The target is a hemerythrin-like domain-containing protein from Pseudomonadota.

Target sequence: MMRPDDSRRSHEAIRAAAYALRDCVRAGPPLTDLGRLRMNLANAVREHLPTQQGWNKEARGYFADQMPTYERIMEEDRELRLRYSDHIRRWSSNAIASNVPAYAADVATLVERLDRYLRSLEHELYKPMHQAGIEA

Starting nanobody, numbered sequentially rather than by an antibody scheme: EVQVVESGGGLVQPGGSLRLSCAASGFSSFSSIEMMGWYRQAPGNQHERVAIIYSSGNTRYPDSVKGRFTISRDNAKNTGYLQMNSLKSEDTAVYYCAALDESINPLAYWGQGTQVTVSS

Computed backbone of the complex, before any changes:
């Protein structure tokens, strides 16, 4: 069972890494610290994504009467996982250097989707689940 | 080694058809793949999702290809397909297959891509 403080800390860490990367690429070249910022986001994803998927699986039973809401949020989760995985695959250091504007646009879209997804989890899935006191 | 490999790309005239294949290998079972998708990228454009099929059999398409493209999966052959009909010049892109199997990796496996060119 996920605790409110655990989800808050997890989402704060993911947002911090994502926003730092977005802000770096918005500023444009020379993209100072880009490698470290990309690694920070990768580490946050690696640390938090598997645990979050476990929490989402536990939450499924809670939403039997609200299954369209649950299914929409899980679709957002899958789309975000696909988009981030594709982002890693496509953007080597050489690819970024060859087209910084396209990289920045892709980062902006990724961060926007991430933030929307995290808000959906926080307000539409986790908060109601904790208020209802889901049994393990 | 877990991987997906695209095939079936090529040159085709406007109005023509192509069928892309996405062969999955190294997964413990094809049925454990919870989602397969097709994405495309043309030069100067962002990556666009063109089809998704879930393990339930449910599919999704953006308006740009709805009615023209059909995604399917064949569990016996460990292969997903994208049938592309009524092709237009704006469909010209590199097409990528993705497979998502959370039991192995929370992030997707992507292929190397196959070129589709629609030109008269």
């Amino acid at each position: 069972m996920m605790r409110p403080d655990d989800s808050r800390r997890s989402h704060e860490a993911i947002r911090a890494a994502a926003y730092a990367l977005r802000d770096c690429v918005r500023a444009g070249p020379p993209l100072t610290d880009l490698g470290r910022l990309r690694m920070n986001l990768a580490n946050a994803v690696r640390e938090h994504l598997p645990t979050q998927q476990g929490w989402n699986k536990e939450a499924r039973g809670y939403f039997a009467d609200q299954m369209p809401t649950y299914e929409r949020i899980m679709e957002e989760d899958r789309e975000l996982r696909l988009r981030y995985s594709d982002h890693i695959r496509r953007w080597s250091s050489n690819a970024i250097a060859s087209n910084v504007p396209a990289y920045a646009a892709d980062v902006a879209t990724l961060v926007e989707r991430l933030d929307r997804y995290l808000r959906s989890l926080e307000h539409e899935l986790y908060k109601p689940m904790h208020q209802a006191g889901i049994e393990a | 080694e877990v991987q997906v490999v695209e095939s079936g790309g090529g040159l085709v005239q406007p109005g023509g058809s192509l069928r892309l294949s996405c062969a999955a290998s190294g997964f413990s079972s094809f049925s454990s793949i919870e989602m397969m998708g097709w994405y495309r990228q043309a030069p100067g454009n962002q990556h666009e999702r063109v089809a998704i099929i879930y393990s339930s059999g449910n599919t999704r398409y953006p308006d740009s290809v709805k009615g023209r493209f059909t995604i399917s999966r064949d569990n016996a052959k460990n292969t997903g397909y994208l049938q592309m009909n009524s092709l237009k010049s704006e469909d010209t892109a590199v097409y990528y297959c993705a497979a998502l199997d959370e039991s192995i990796n929370p992030l997707a496996y992507w292929g190397q891509g196959t070129q589709v060119t629609v030109s008269s």

All structures and binding changes described here are computed predictions, not measurements.

## Candidate 1

What does Leu107Ile, in the binder's CDR3, do to binding?

Predicted binding becomes weaker. Leu107 rests against the target's Tyr84, whereas the isoleucine version cannot be placed reliably. Both side chains are hydrophobic and equal in size, so shape probably matters. The starting design remains the parent, the best design so far.

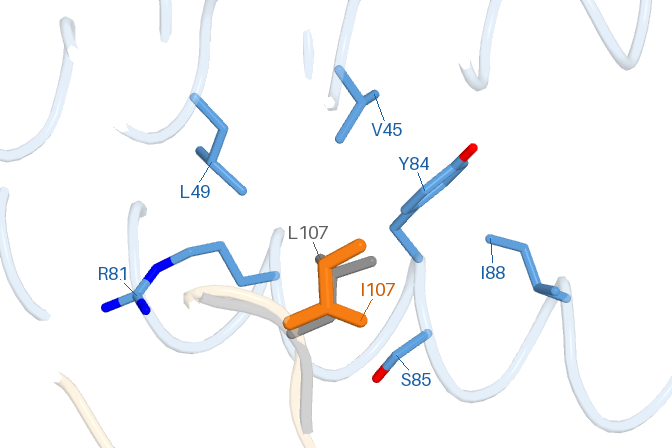
Leu107Ile near target Tyr84 and Ser85, with the old side chain gray, the new one orange and target residues blue. In every panel, a dashed line is a polar contact in that particular model; the discussion ignores those that don't recur across predictions.

## Candidate 2

Is Ala108Glu, in CDR3, likely to hurt the interaction?

Yes, it is predicted to hurt. Ala108 touches target Leu82, and its backbone hydrogen-bonds to Ser85. The mutant's binding position is uncertain, perhaps because a longer, charged side chain fits poorly beside that leucine.

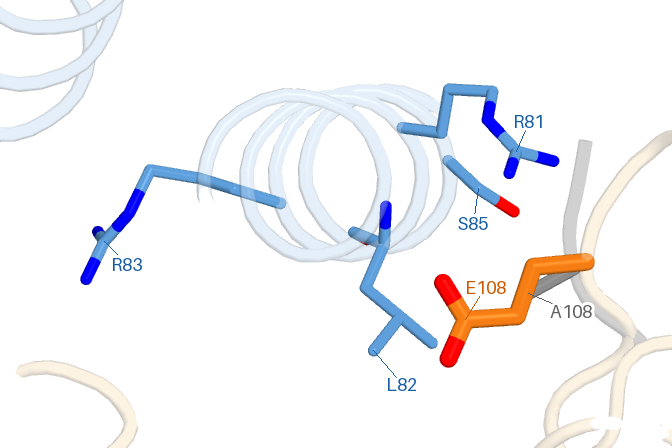
Ala108Glu overlaid on the parent's pose, near target Leu82 and Ser85.

## Candidate 3

How does Glu34Asp, in CDR1, affect recognition of the target?

Modelled recognition looks essentially the same, so the parent stays. Neither acid makes a lasting target contact, which may explain the tolerance. Elsewhere, binder Glu102 comes near the like-charged target Asp77, at no evident net cost.

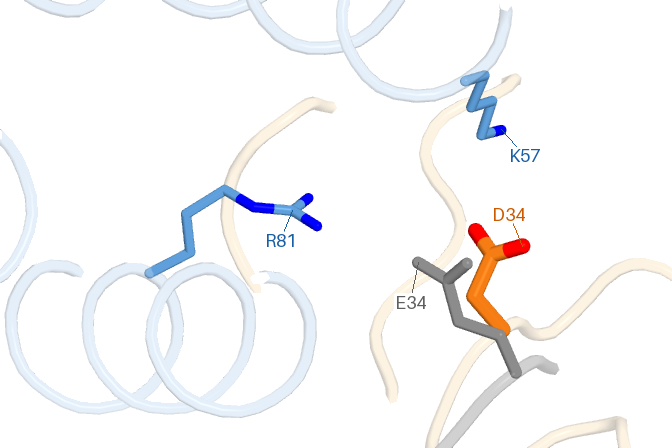
Glu34Asp with target Lys57 and Arg81.

## Candidate 4

What consequence does Leu107Thr have for binding?

Binding is expected to weaken. A smaller, polar residue replaces the leucine against target Tyr84, and no dependable complex emerges. Threonine and isoleucine both branch next to the backbone, a shape this position may tolerate poorly.

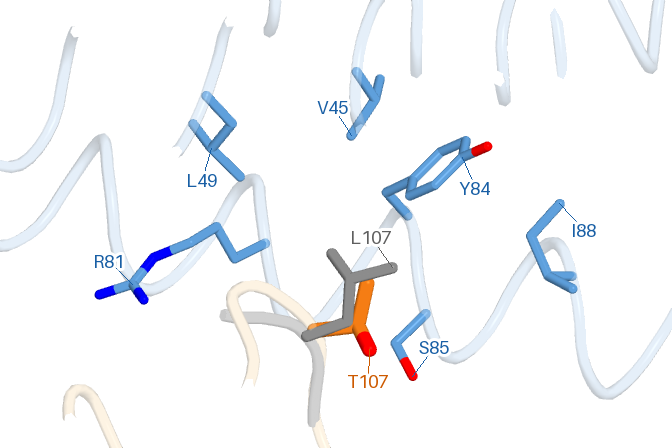
Leu107Thr with target Tyr84, Ser85 and Ile88.

## Candidate 5

Would Arg60Gly, in CDR2, harm the interaction?

Yes, the prediction is that it would. Arg60 lies against target Glu75 and forms a salt bridge with it. Glycine has no side chain to supply that charge or reach, plausibly why the binder finds no clear placement.

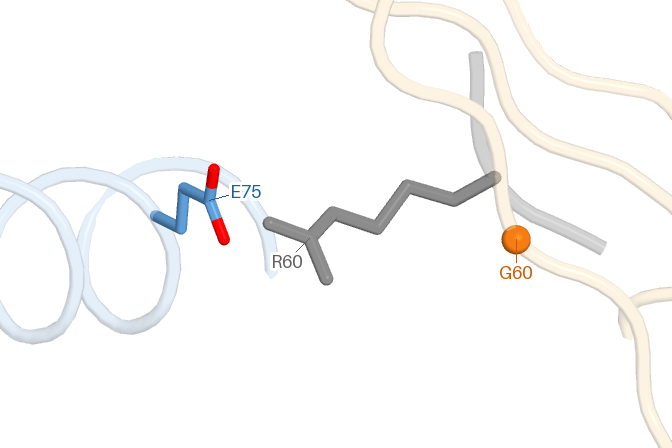
Arg60Gly with target Glu75.

## Candidate 6

What is the effect of Leu100Ile, in CDR3, on recognition?

Predicted recognition suffers. Leu100 sits against target Arg78 and Arg81, whose long side chains offer nonpolar stems as well as charged tips. Isoleucine leaves the pose in doubt, suggesting that moving the branch spoils this fit.

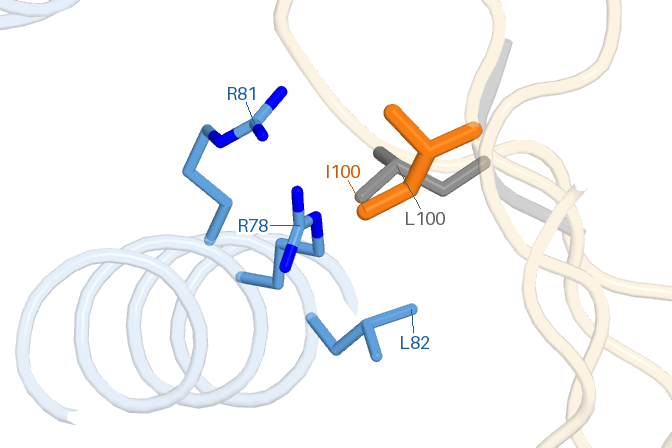
Leu100Ile with target Arg78, Arg81 and Leu82.

## Candidate 7

What happens to binding with Tyr54Phe, in CDR2?

Predicted binding becomes much stronger, and this candidate becomes the parent. Tyr54 leans on target Arg78, while Phe54, lacking the hydroxyl, meets Glu75. Binder Glu34, Tyr39 and Ile52 gain contacts with target Arg78, Asp86 and Glu79, respectively.

Binder Tyr39 loses its hydrogen bond to target Glu79, and Ala108 its contact with target Leu82. Removing the hydroxyl may let the surrounding surface settle into a fit that outweighs those losses.

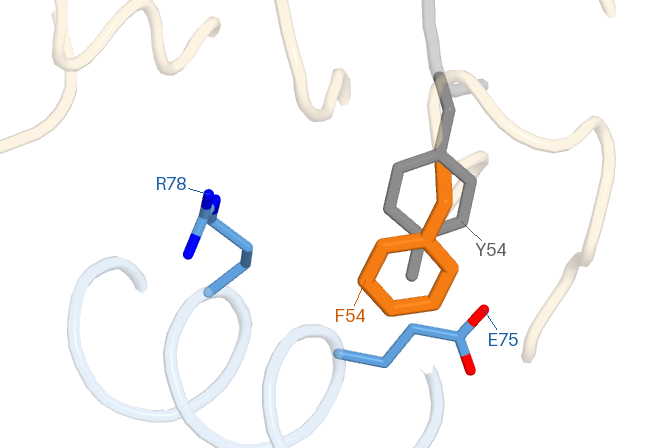
Tyr54Phe with target Glu75 and Arg78.

## Candidate 8

Is Glu102Asp, in CDR3, likely to hurt the interaction?

No, it is predicted to help, and it is carried forward with Phe54. In the parent, Glu102 hydrogen-bonds to target Gln53 and forms salt bridges with Arg78 and Arg81. The shorter aspartate only grazes Gln53.

The benefit may arise elsewhere. Binder Glu34 now forms a salt bridge with target Arg78, the Asn105 backbone hydrogen-bonds to target Arg81, and Pro106 reaches target Val45, although Ile52 loses touch with target Leu82. Shortening the acid seems to free both arginines for other partners.

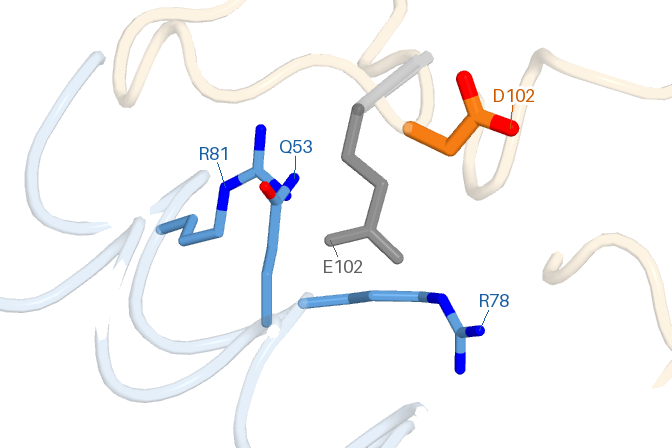
Glu102Asp with target Gln53, Arg78 and Arg81.

## Candidate 9

How does Glu34Asp affect recognition in this new parent?

Computed recognition suffers, so glutamate stays. Asp34 still touches target Arg78 but lacks the salt bridge. Binder Asp102 pairs with target Arg78 and Arg81, and the backbone bond to Arg81 passes from binder Asn105 to Pro106. Binder Phe54 and Arg60 both lose contact with target Glu79.

A previously neutral mutation now carries a cost, probably because Glu34 has acquired a role that needs its length.

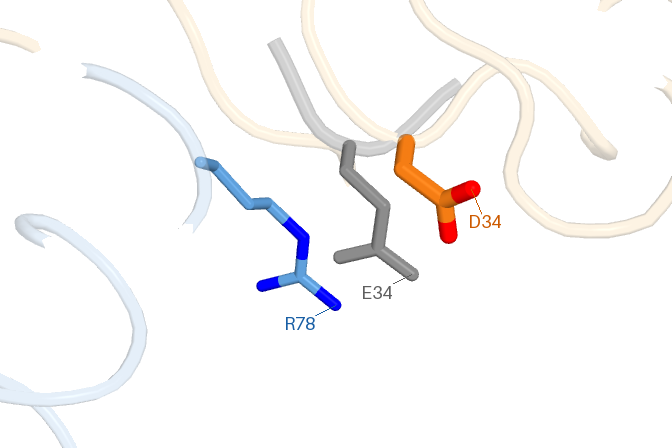
Glu34Asp with target Arg78.

## Candidate 10

What does Asn58Ile, in CDR2, mean for binding?

Predicted binding becomes far weaker. Asn58 hydrogen-bonds to target Glu75, which an isoleucine side chain cannot do. The mutant has no trustworthy pose, but a hydrophobic group is presumably a poor neighbour for that carboxylate.

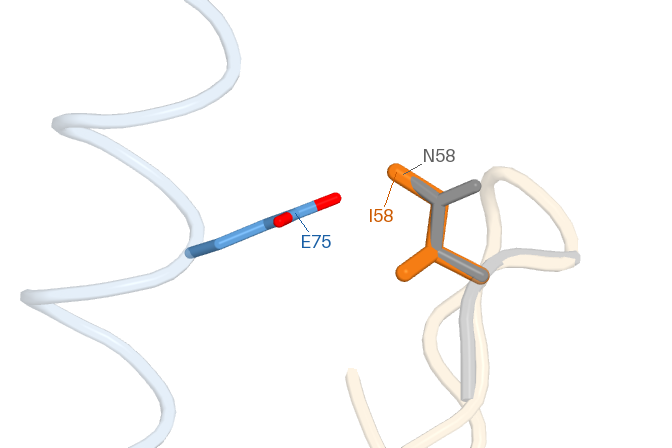
Asn58Ile overlaid on the parent's pose, near target Glu75.

## Candidate 11

Would Leu100Tyr harm the interaction?

Yes, it is expected to hurt badly. With leucine gone from target Arg78 and Arg81, the binder cannot be positioned with confidence. Tyrosine may be too bulky, and together with the isoleucine result this suggests a space closely matched to leucine.

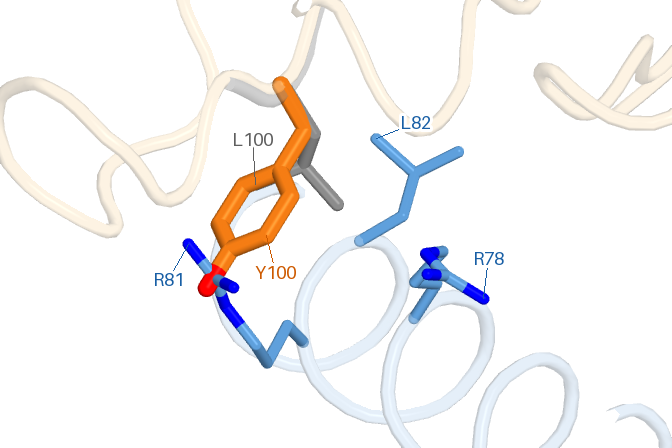
Leu100Tyr overlaid on the parent's pose, near target Arg78, Arg81 and Leu82.

## Candidate 12

How well does the binder recognise the target with Arg60Tyr?

Less well, according to the prediction. The parent's Arg60 forms salt bridges with target Glu75 and Glu79, while tyrosine holds no consistent contact. Binder Ile52 also loses target Glu79, and Pro106 loses target Val45. As with glycine, the missing positive charge is a likely cause.

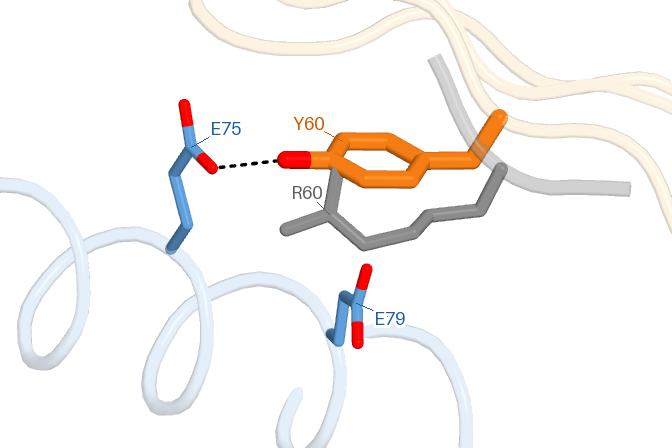
Arg60Tyr with target Glu75 and Glu79.

## Candidate 13

What consequence does Pro106Lys, in CDR3, have for binding?

Modelled binding weakens sharply. Pro106 nestles against target Val45 and Leu49, and the lysine version yields no convincing complex. Lysine probably both loosens the loop and brings an unwelcome charge to a hydrophobic patch.

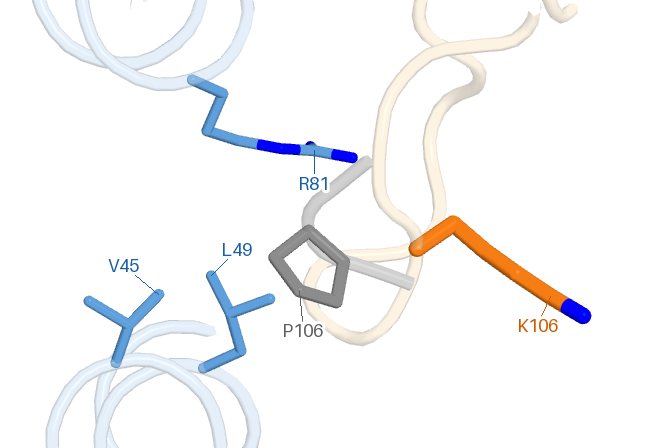
Pro106Lys overlaid on the parent's pose, near target Val45, Leu49 and Arg81.

## Candidate 14

Is Met35Leu, in CDR1, likely to hurt the interaction?

No, it is expected to help, and it joins Phe54 and Asp102 in the parent. Met35 touches target Arg78, Glu79 and Leu82, while leucine keeps only Arg78 and Leu82. The contacts alone do not explain the gain, though a less flexible hydrophobic side chain may cost less to hold in place.

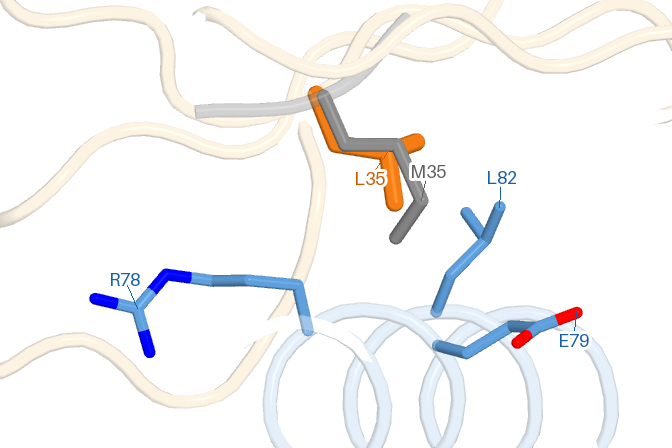
Met35Leu with target Arg78, Glu79 and Leu82.

## Candidate 15

What effect does Asp101Gly, in CDR3, have on recognition?

Predicted recognition suffers greatly. The Asp101 backbone hydrogen-bonds to target Arg81, which Gly101 hardly reaches. The binder shifts, taking Leu35 off target Arg78 and Leu82, and Tyr39 off that same leucine.

New salt bridges from binder Glu34 and Arg49 to target Arg81 and Glu75, respectively, do not compensate, nor does binder Tyr96 meeting target Arg89. Glycine can make backbone bonds too, so the problem may be added loop flexibility.

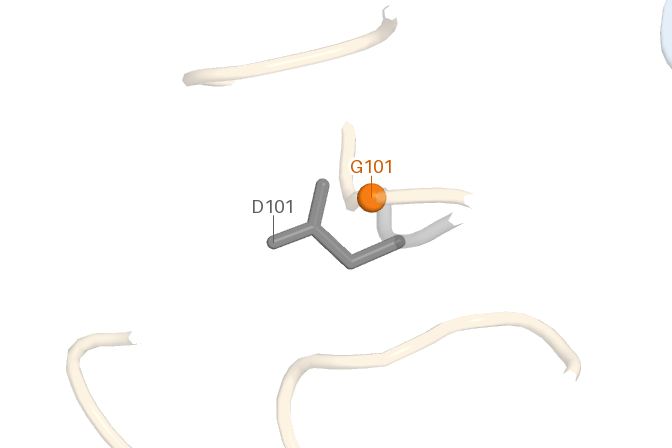
Asp101Gly, with no target residue near enough to be drawn.

## Candidate 16

What does Leu35Arg do to binding?

Computed binding becomes much weaker, and the parent is kept. Leu35 lies against target Arg78 and Leu82, whereas the mutant has no well-defined placement. Unlike methionine or leucine, arginine would put a positive charge beside another and next to a hydrophobic surface, a probable mismatch.

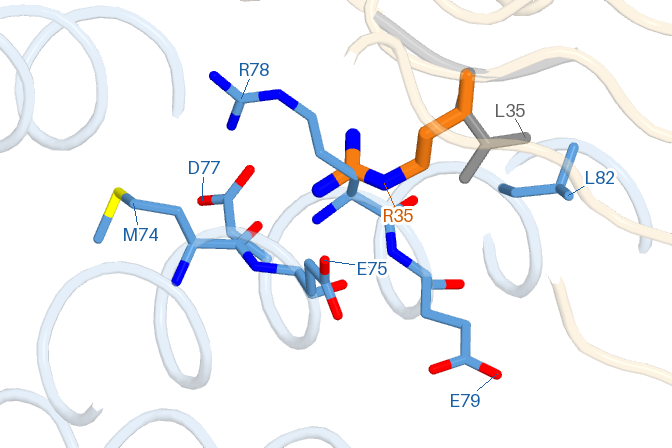
Leu35Arg overlaid on the parent's pose, near target Arg78, Glu79 and Leu82.

## What does this target want from a binder?

The best design is Met35Leu + Tyr54Phe + Glu102Asp, with a confidently modelled interface and far better predicted binding than the start.

Its sequence is: EVQVVESGGGLVQPGGSLRLSCAASGFSSFSSIELMGWYRQAPGNQHERVAIIFSSGNTRYPDSVKGRFTISRDNAKNTGYLQMNSLKSEDTAVYYCAALDDSINPLAYWGQGTQVTVSS

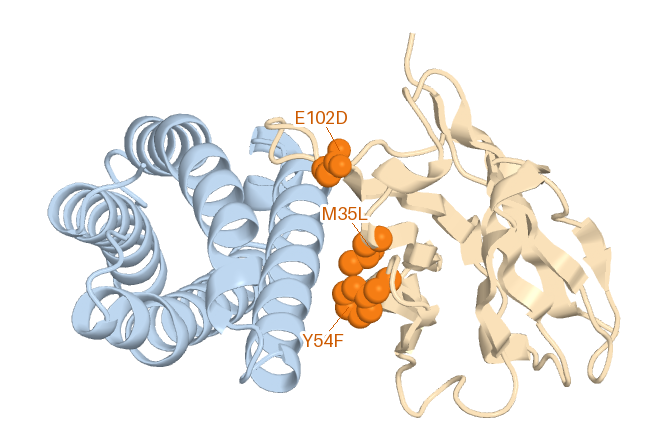
The whole final complex, with the target pale blue, the binder pale orange and side chains that differ from the start as orange spheres.

The predictions favor well-fitted hydrophobic residues against this helical surface. Binder Leu35, Phe54 and Leu100 surround target Arg78, Pro106 covers target Val45 and Leu49, and Leu107 meets target Tyr84. The binder's framework residues Tyr39, His47 and Trp110 extend the interface along target Leu82 to Arg90, though no candidate tests them.

They also favor well-placed polar partners: binder Arg60 for target Glu75 and Glu79, Asn58 for target Glu75, and the long acid Glu34 for target Arg78. The shorter acid is preferred at binder position 102, despite its fewer contacts. Binder Asp101 and Ala108, whose backbones bond to target Arg81 and Ser85, appear worth keeping.

On the binder, the predictions argue against charges at 35, 106 and 108, branching next to the backbone at 100 and 107, tyrosine at 54 or 100, glycine at 101, and losing the polar group at 58 or the positive charge at 60.